# Side-chain choices in a minibinder for a Nocardia beta-sandwich protein

The target was the LtfC/p132/Gp6 beta-sandwich domain-containing protein from Nocardia, or possibly one domain of it.

Target sequence: MTDQKQLGFDPINRTLVLSKGADFVHTVALADGPGFPTGTAVRIILLDATETVLDTWSAVLTTTEARFVIQSELADLIPAGAKYRLYVSYPTTPTTEYLWFYGAVRRKQ

Starting minibinder: SLEELLAQARSAEEKDLLRQYLAEKAVFEDFYRQASELEEFNLARSSSEEMRAKIRRAFAAQKQFHRDAFSEKKAEIRRQFLRARAQ

This is the structural model for those sequences.
Amino acid sequence: MTDQKQLGFDPINRTLVLSKGADFVHTVALADGPGFPTGTAVRIILLDATETVLDTWSAVLTTTEARFVIQSELADLIPAGAKYRLYVSYPTTPTTEYLWFYGAVRRKQ
Amino acid sequence: SLEELLAQARSAEEKDLLRQYLAEKAVFEDFYRQASELEEFNLARSSSEEMRAKIRRAFAAQKQFHRDAFSEKKAEIRRQFLRARAQ
């Protein structure tokens, strides 16, 4: 029987789009609610096809937003065929990590 | 400095601001360490000095972006601490 609710946090599959020469600028915004606890970190892990880490991108947070501004010199280094995982790390002891987004990196040139 | 000010925290509100500062500092320091390691990793794999210069500029920009954000958070904590002290 398939349960209508899943166990664990359910990450969203979404394509991360890169274009040569463009900065990667993206904001993950919270809906209503208390916002990110102080000390929260939000990161994108870039991976090649063999799951080797290519780079890690960190957001700057406000209470309700995690903003990425990644210079094109770094974003251009990520090859076609890469994958990514976006993690939110809550400031518990030890930290609590959730995968919020994952997917392919697509280069549009 | 903000650290010197927060070392004098007395009230529960003031001590909570110290805890907030330490949490934000830990996030910033972890970012800075990771960024430095990634910079070294990318430089080691670069085949040209032109590309290495681009990598250095890009990581410098990332570090500055996070430094500016951390400075803004520190300024807000300082304002809240002085407000709490005035009560």
């Amino acid at each position: 029987m398939t349960d209508q609710k899943q166990l664990g946090f359910d990450p969203i599959n979404r394509t991360l789009v890169l274009s040569k020469g463009a900065d990667f600028v993206h904001t993950v915004a919270l809906a209503d609610g208390p916002g990110f606890p102080t000390g929260t970190a939000v990161r994108i892990i870039l991976l090649d096809a063999t799951e080797t880490v290519l780079d890690t991108w960190s957001a700057v947070l406000t209470t309700t937003e995690a903003r990425f501004v990644i210079q094109s010199e770094l974003a251009d280094l990520i090859p076609a065929g890469a994958k990514y995982r976006l993690y939110v790390s809550y400031p518990t002891t030890p930290t609590t990590e959730y995968l919020w987004f994952y997917g392919a990196v697509r280069r549009k040139q | 400095s903000l650290e010197e000010l927060l070392a004098q925290a007395r009230s529960a509100e003031e001590k909570d601001l110290l805890r907030q500062y330490l949490a934000e500092k830990a996030v910033f320091e972890d970012f800075y360490r990771q960024a430095s390691e990634l910079e070294e990793f990318n430089l080691a794999r670069s085949s040209s000095e032109e590309m290495r210069a681009k990598i250095r500029r890009a990581f410098a920009a990332q570090k500055q972006f996070h430094r500016d954000a951390f400075s803004e958070k520190k300024a807000e904590i300082r304002r809240q601490f002085l407000r709490a002290r005035a009560q």

The site on the target combined strand residues (including R43, L54, D55, T56, S58 and V69), loop residues (including T38, G39, V60 and Q71) and helical residues E73, L74 and L77. Hydrophobic side chains thus lay among polar and charged ones.

All structures and binding effects were computed with a model, and none was measured. Each round was compared with the incumbent, the best design so far. The first incumbent was the starting helical minibinder, which could not be placed reliably on the target. Below, target residues are always labelled as such, and all others belong to the binder.

## Round 1: Q20Y, A58K, H66W

Combining Q20Y in helix 2 with A58K and H66W in helix 3 reduced predicted binding. The substitutions added two large aromatic side chains and a positive charge. Neither design had a dependable pose, so contacts could not explain the loss.

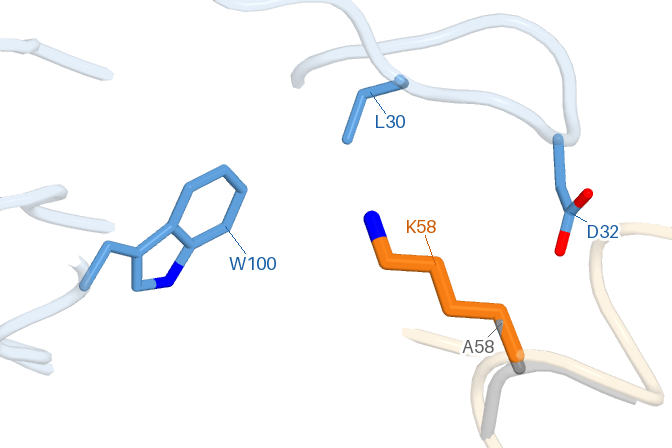
A58K near target L30, D32 and W100, with the old binder laid onto the new pose (old side chain gray, new one orange, target residues blue). The close-ups each come from a single predicted structure, whose polar contacts are dashed; the text follows the consensus of the predictions, so the two can differ.

## Round 2: Q20K, Q34M, K54H

With Q20K and Q34M in helix 2 and K54H in helix 3, predicted binding was reduced. One glutamine became charged, another became hydrophobic, and a lysine gave way to a shorter ring. The binder's placement remained uncertain.

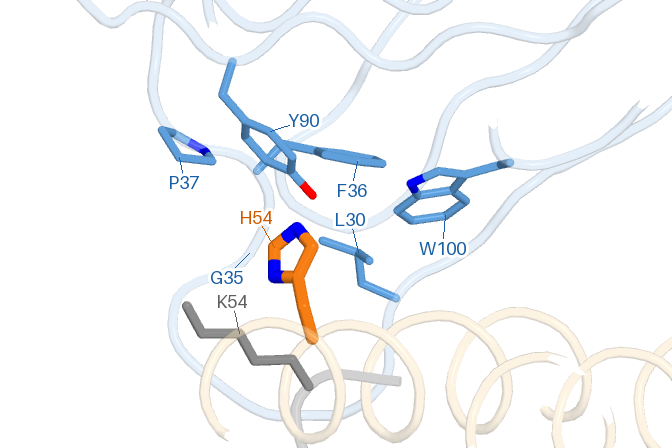
K54H near target F36, Y90 and W100, with the old binder overlaid on the new pose.

## Round 3: Q20L

Q20L alone reduced predicted binding. It exchanged a polar amide in helix 2 for a hydrocarbon of similar size. Leucine therefore seemed less suitable here than glutamine, although no trustworthy contacts showed why.

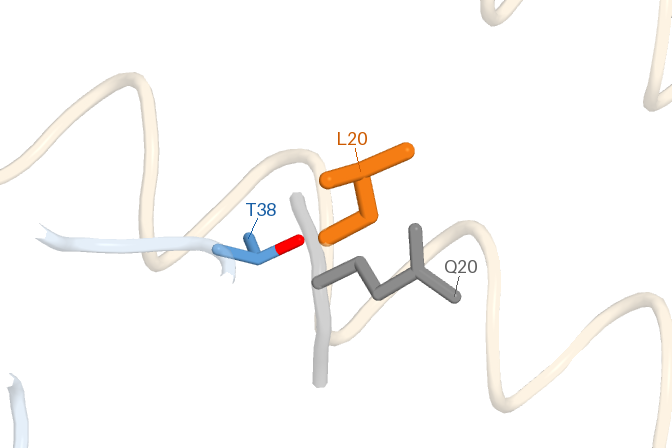
Q20L beside target T38.

## Round 4: F31T, A58I, K73I

F31T in helix 2, together with A58I and K73I in helix 3, reduced predicted binding. All three introduced beta-branched side chains, which generally suit helices less well than alanine does. Without a reliable pose, the cause stayed open.

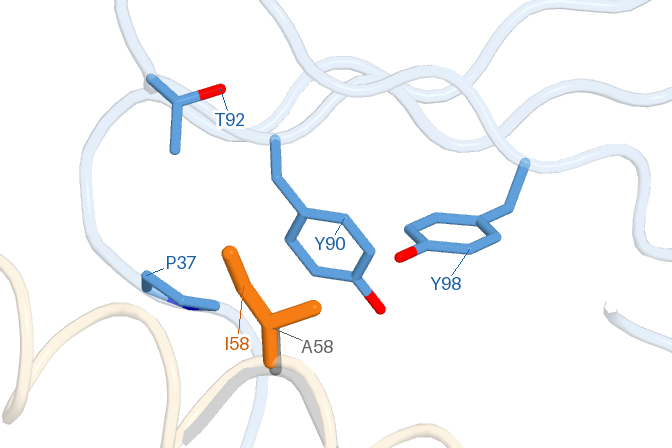
A58I near target P37, Y90, T92 and Y98, with the old binder superimposed on the new pose.

## Round 5: A69D, K73F

Helix 3 received A69D and K73F, and predicted binding was reduced. The pair made this stretch more negative and placed an aromatic ring one turn from the new aspartate. No clear binding arrangement emerged.

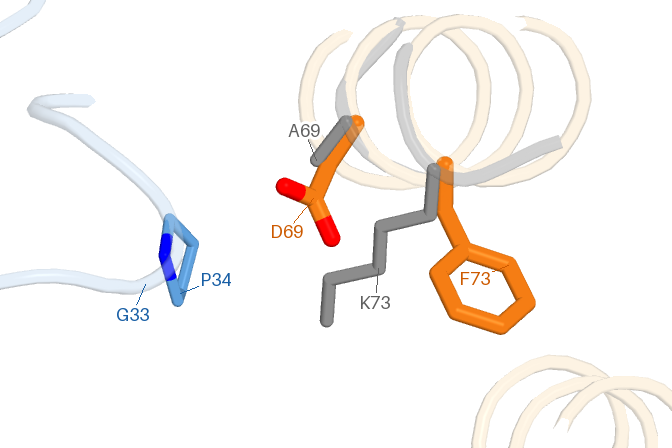
A69D and K73F near target G33 and P34, with the old binder laid onto the new pose.

## Round 6: K54N, F59V, F65L

K54N, F59V and F65L together reduced predicted binding. Each made a side chain of helix 3 smaller, but their effects could not be separated, and the pose was still unresolved. The starting design remained the incumbent.

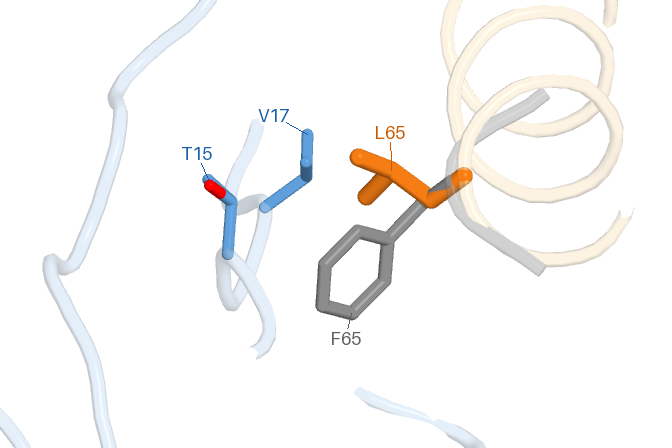
F65L near target T15 and V17, with the old binder overlaid on the new pose.

## Round 7: L38M, I55W, F59Y

L38M in helix 2, with I55W and F59Y in helix 3, greatly improved predicted binding. The binder now took a defined position. M38 lay against target V53 and D55, and W55 covered target L74 and L77. Y59 rested on target D55 and L74 and formed a hydrogen bond to that aspartate.

Tyrosine keeps phenylalanine's ring and adds a hydroxyl, which plausibly suited a spot where a carboxylate adjoined a leucine. No single substitution could be credited, however, and all three passed into the new incumbent.

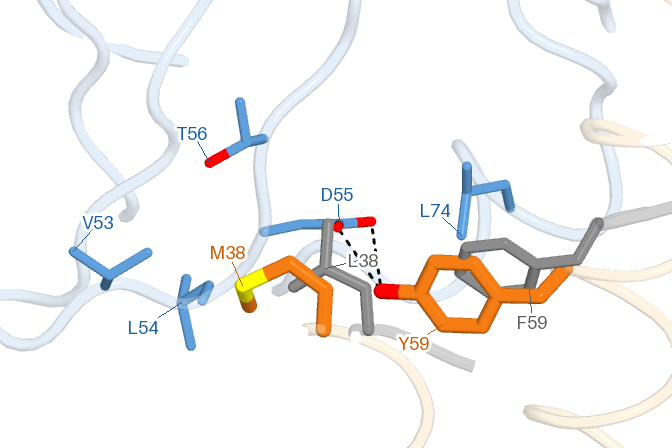
L38M and F59Y with target V53, L54, D55, T56 and L74.

## Round 8: Q34L, F65L

Pairing Q34L in helix 2 with F65L in helix 3 improved predicted binding. Q34 had hydrogen-bonded to target R43 and S58 and touched target T56, whereas L34 packed against target R43 and T56. F65 had rested on target V60 and V69, which the smaller L65 only grazed.

Elsewhere, E24, K54 and H66 gained contact with target T38, E73 and V60, respectively. D30 lost its salt bridge to target R43, M38 left target V53, and N42 lost its hydrogen bond to the backbone of target L54. A better overall fit may have outweighed these losses. Both substitutions were carried forward.

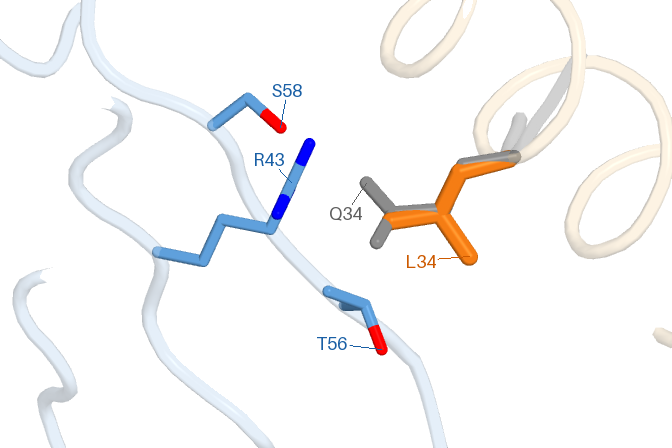
Q34L with target R43, T56 and S58.

## Round 9: A69S, K73H

After A69S and K73H in helix 3, predicted binding was sharply reduced. S69 still met target V60, and H73 kept the hydrogen bond that lysine had made to the backbone of target L61. The contacts thus left the loss unexplained, though a hydroxyl beside valine or the removal of a positive charge may have mattered.

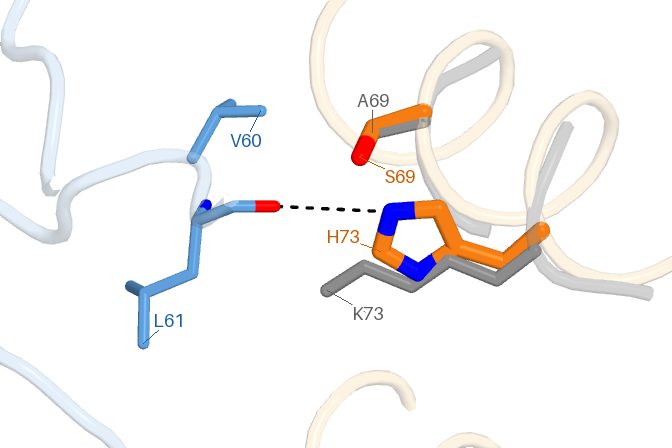
A69S and K73H beside target V60 and L61.

## Round 10: L34F, R45I, A61S

L34F and R45I in helix 2, with A61S in helix 3, greatly reduced predicted binding. In the incumbent, L34 lay against target R43 and T56, R45 brushed target L54, and A61 met target Q71. The variant had no reliable placement. Larger side chains at 34 or 61 might have crowded the interface, but neither was tested separately.

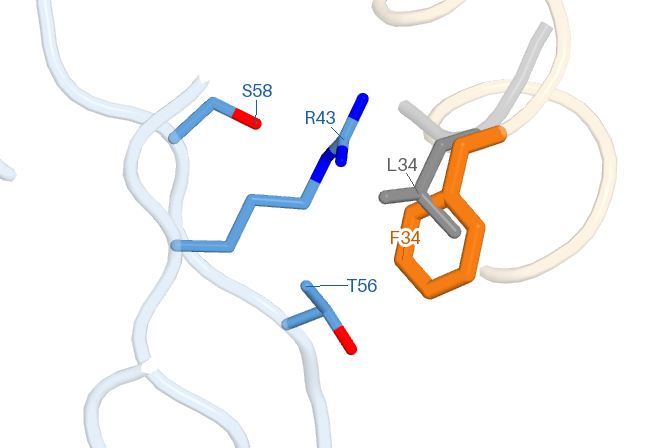
L34F with target R43, T56 and S58.

## Round 11: A69F

The single substitution A69F in helix 3 reduced predicted binding. Alanine had touched target V60. Phenylalanine reached target L61 as well, and Q62 gained contact with target L74. The added contact brought no benefit, suggesting that this target loop was better matched by a small methyl group.

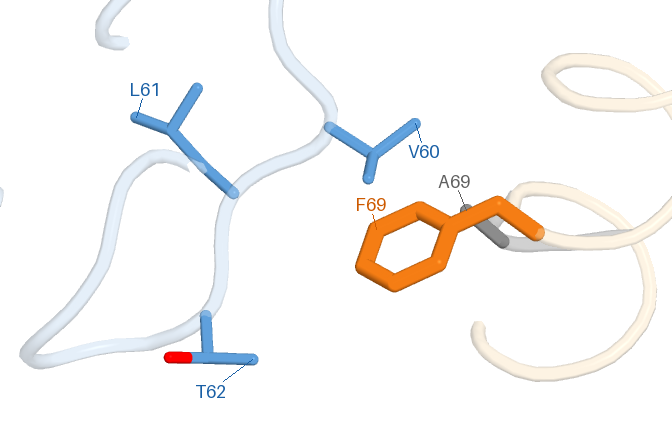
A69F beside target V60, L61 and T62.

## Round 12: F31M

With F31M in helix 2, predicted binding was reduced. Both side chains lay against target S58, but H66 lost its hydrogen bond to that residue's backbone and its contact with target V60. The rigid ring may have supported the neighbouring helix's fit in a way that flexible methionine did not.

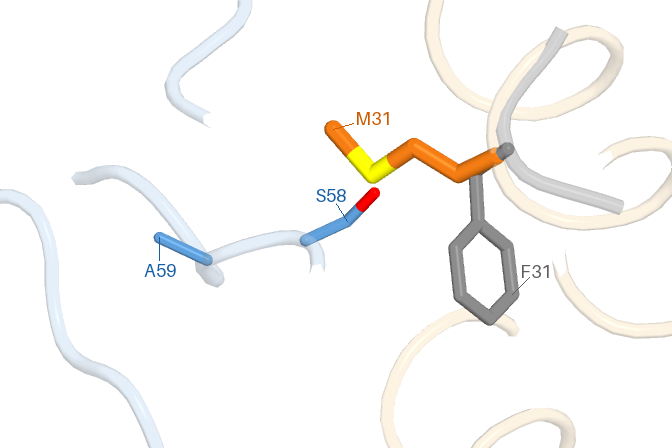
F31M beside target S58 and A59.

## Round 13: L34K

L34K in helix 2 reduced predicted binding. Leucine's packing against target R43 and T56 gave way to a positive charge close to that arginine. Since this was the only substitution, charge repulsion and lost packing were the likely causes.

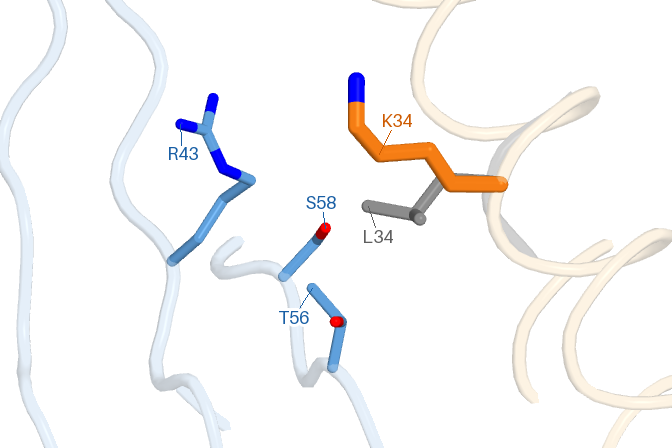
L34K with target R43, T56 and S58.

## Round 14: L34F, N42Y, A61E

When L34F and N42Y in helix 2 joined A61E in helix 3, predicted binding was greatly reduced. Previously, L34 had met target R43 and T56, N42 had skimmed target L54 and D55, and A61 had touched target Q71. All three side chains grew, and the pose became uncertain. As in round 10, positions 34 and 61 changed together, so crowding was plausible but could not be assigned to either.

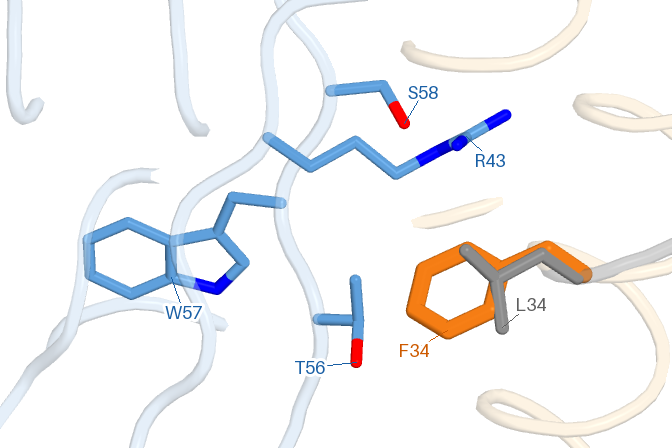
L34F near target R43, T56, W57 and S58, with the variant laid onto the earlier design's pose.

## Round 15: A23I, E24A

A23I and E24A in helix 2 strongly reduced predicted binding. Both original residues had touched target T38. I23 still did, but A24 made no lasting contact, and Q20 also left that threonine.

In helix 3, A58 replaced K54 against target E73, while Q62 reached target L74 and hydrogen-bonded to the backbone of target Q71. These gains may have been too little to offset a looser hold on the loop around target T38.

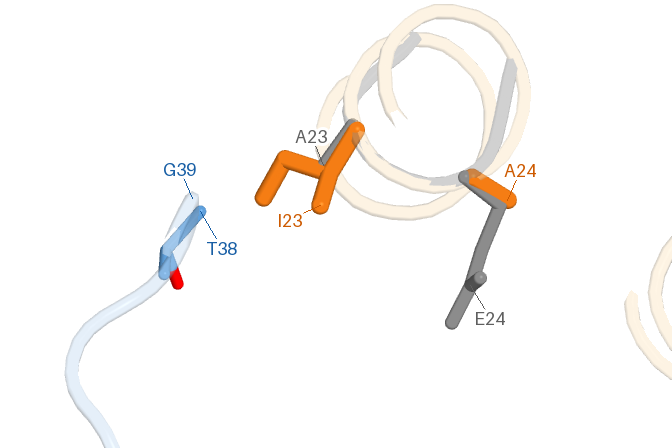
A23I and E24A near target T38 and G39, with the old binder superimposed on the new pose.

## Round 16: W55I

W55I, which restored the starting residue in helix 3, improved predicted binding. Isoleucine met target L77 as tryptophan had. F41 gained contact with target L54 and N42 with target L77, although L34 left target T56.

The smaller hydrophobic side chain probably let helix 2 settle closer at this end. The result also suggested that the gain in round 7 had come from M38, Y59 or both. This variant became the incumbent.

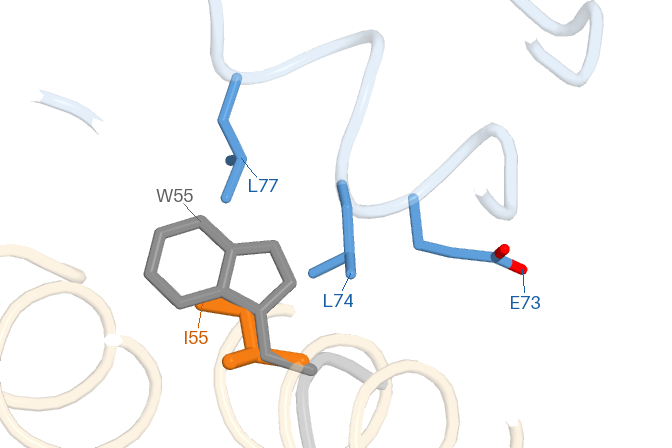
W55I with target E73, L74 and L77.

## Round 17: E24L, V27Y

E24L and V27Y in helix 2 left predicted binding essentially unchanged. L24 stayed against target T38 but lacked glutamate's hydrogen bond to the backbone of target G39. Y27 kept valine's contact with that glycine and extended to target A41.

Q20 gained a hydrogen bond to target T38 and L34 regained target T56, while A69 left target V60. Gains and losses seemed to cancel, and the incumbent stayed.

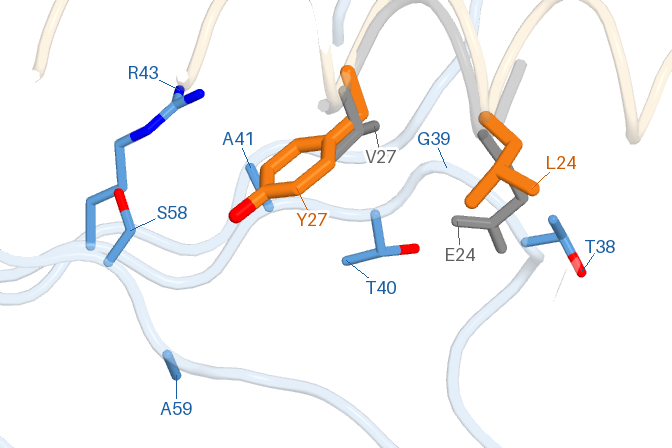
V27Y and E24L among target residues including T38, G39, T40 and A41.

## Round 18: A23T, N42L, L65T

With A23T and N42L in helix 2 and L65T in helix 3, predicted binding was greatly reduced. T23 preserved the contact with target T38. L42 gave up asparagine's packing on target L77 and only grazed target L54, D55 and L74. T65 lost leucine's contact with target V69 and scarcely reached target V60.

A61 and Q62 also lost their packing and hydrogen bond, respectively, with target Q71. New contacts from L34, M51 and A58 apparently did not compensate, though no one substitution could be blamed.

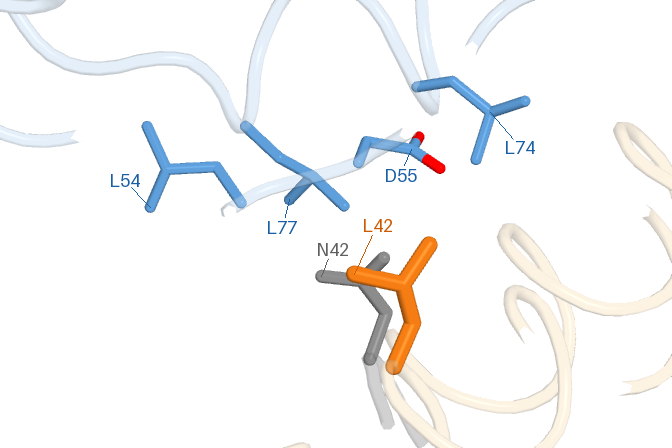
N42L with target L54, D55, L74 and L77.

## Round 19: Q20M, I55H

Q20M in helix 2 and I55H in helix 3 sharply reduced predicted binding. The two positions kept their partners, target T38 and L77. However, the F41 and N42 contacts gained in round 16 disappeared, and L34 shifted from target R43 to target T56. A polar ring may have matched the target's leucine poorly, although Q20M could also have contributed.

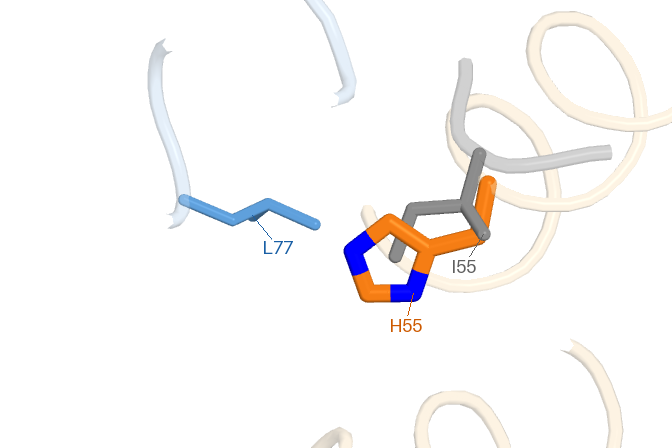
I55H beside target L77.

## The best design and what the target wants

The incumbent from round 16 was the best overall: SLEELLAQARSAEEKDLLRQYLAEKAVFEDFYRLASEMEEFNLARSSSEEMRAKIRRAYAAQKQLHRDAFSEKKAEIRRQFLRARAQ

It differed from the start by Q34L, L38M, F59Y and F65L. Its predicted binding was greatly improved, and its interface was modelled with confidence.

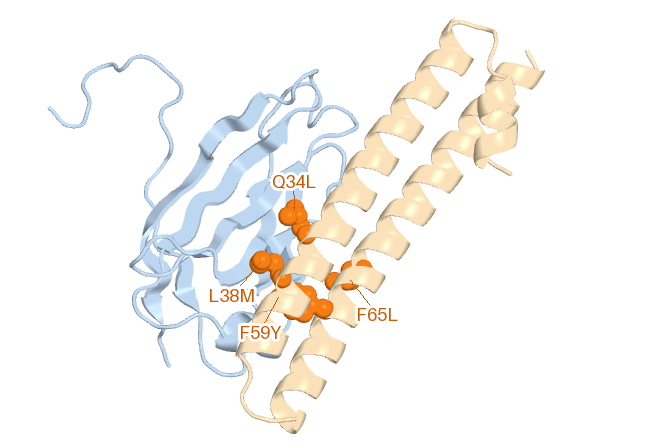
The whole final complex, with the target pale blue, the binder pale orange and side chains that differ from the start as orange spheres.

The predictions favored two helices presenting moderately sized hydrophobic side chains alongside well-placed hydrogen bonds. Aliphatic I55 met target L77, small A58 met target L74, and Y59 combined packing on that leucine with a hydrogen bond to target D55. From helix 2, nonpolar L34, M38 and F41 lay against target R43, D55 and L54, while aromatic F31 covered target S58.

Polar side chains anchored the modelled complex to the target's backbone: E24 at target G39, Q62 at target V69 and H66 at target S58. Around them, Q20 and A23 met target T38, while A61, L65 and A69 fitted against target Q71, V69 and V60.

Single substitutions argued against leucine at 20, methionine at 31, lysine at 34, tryptophan at 55 and phenylalanine at 69. Combined substitutions cautioned, less specifically, against enlarging 34 and 61 together or making 55, 65 or 69 polar. Overall, the predictions favored side chains sized to their place on the target, leaving room for their neighbours to make contact too.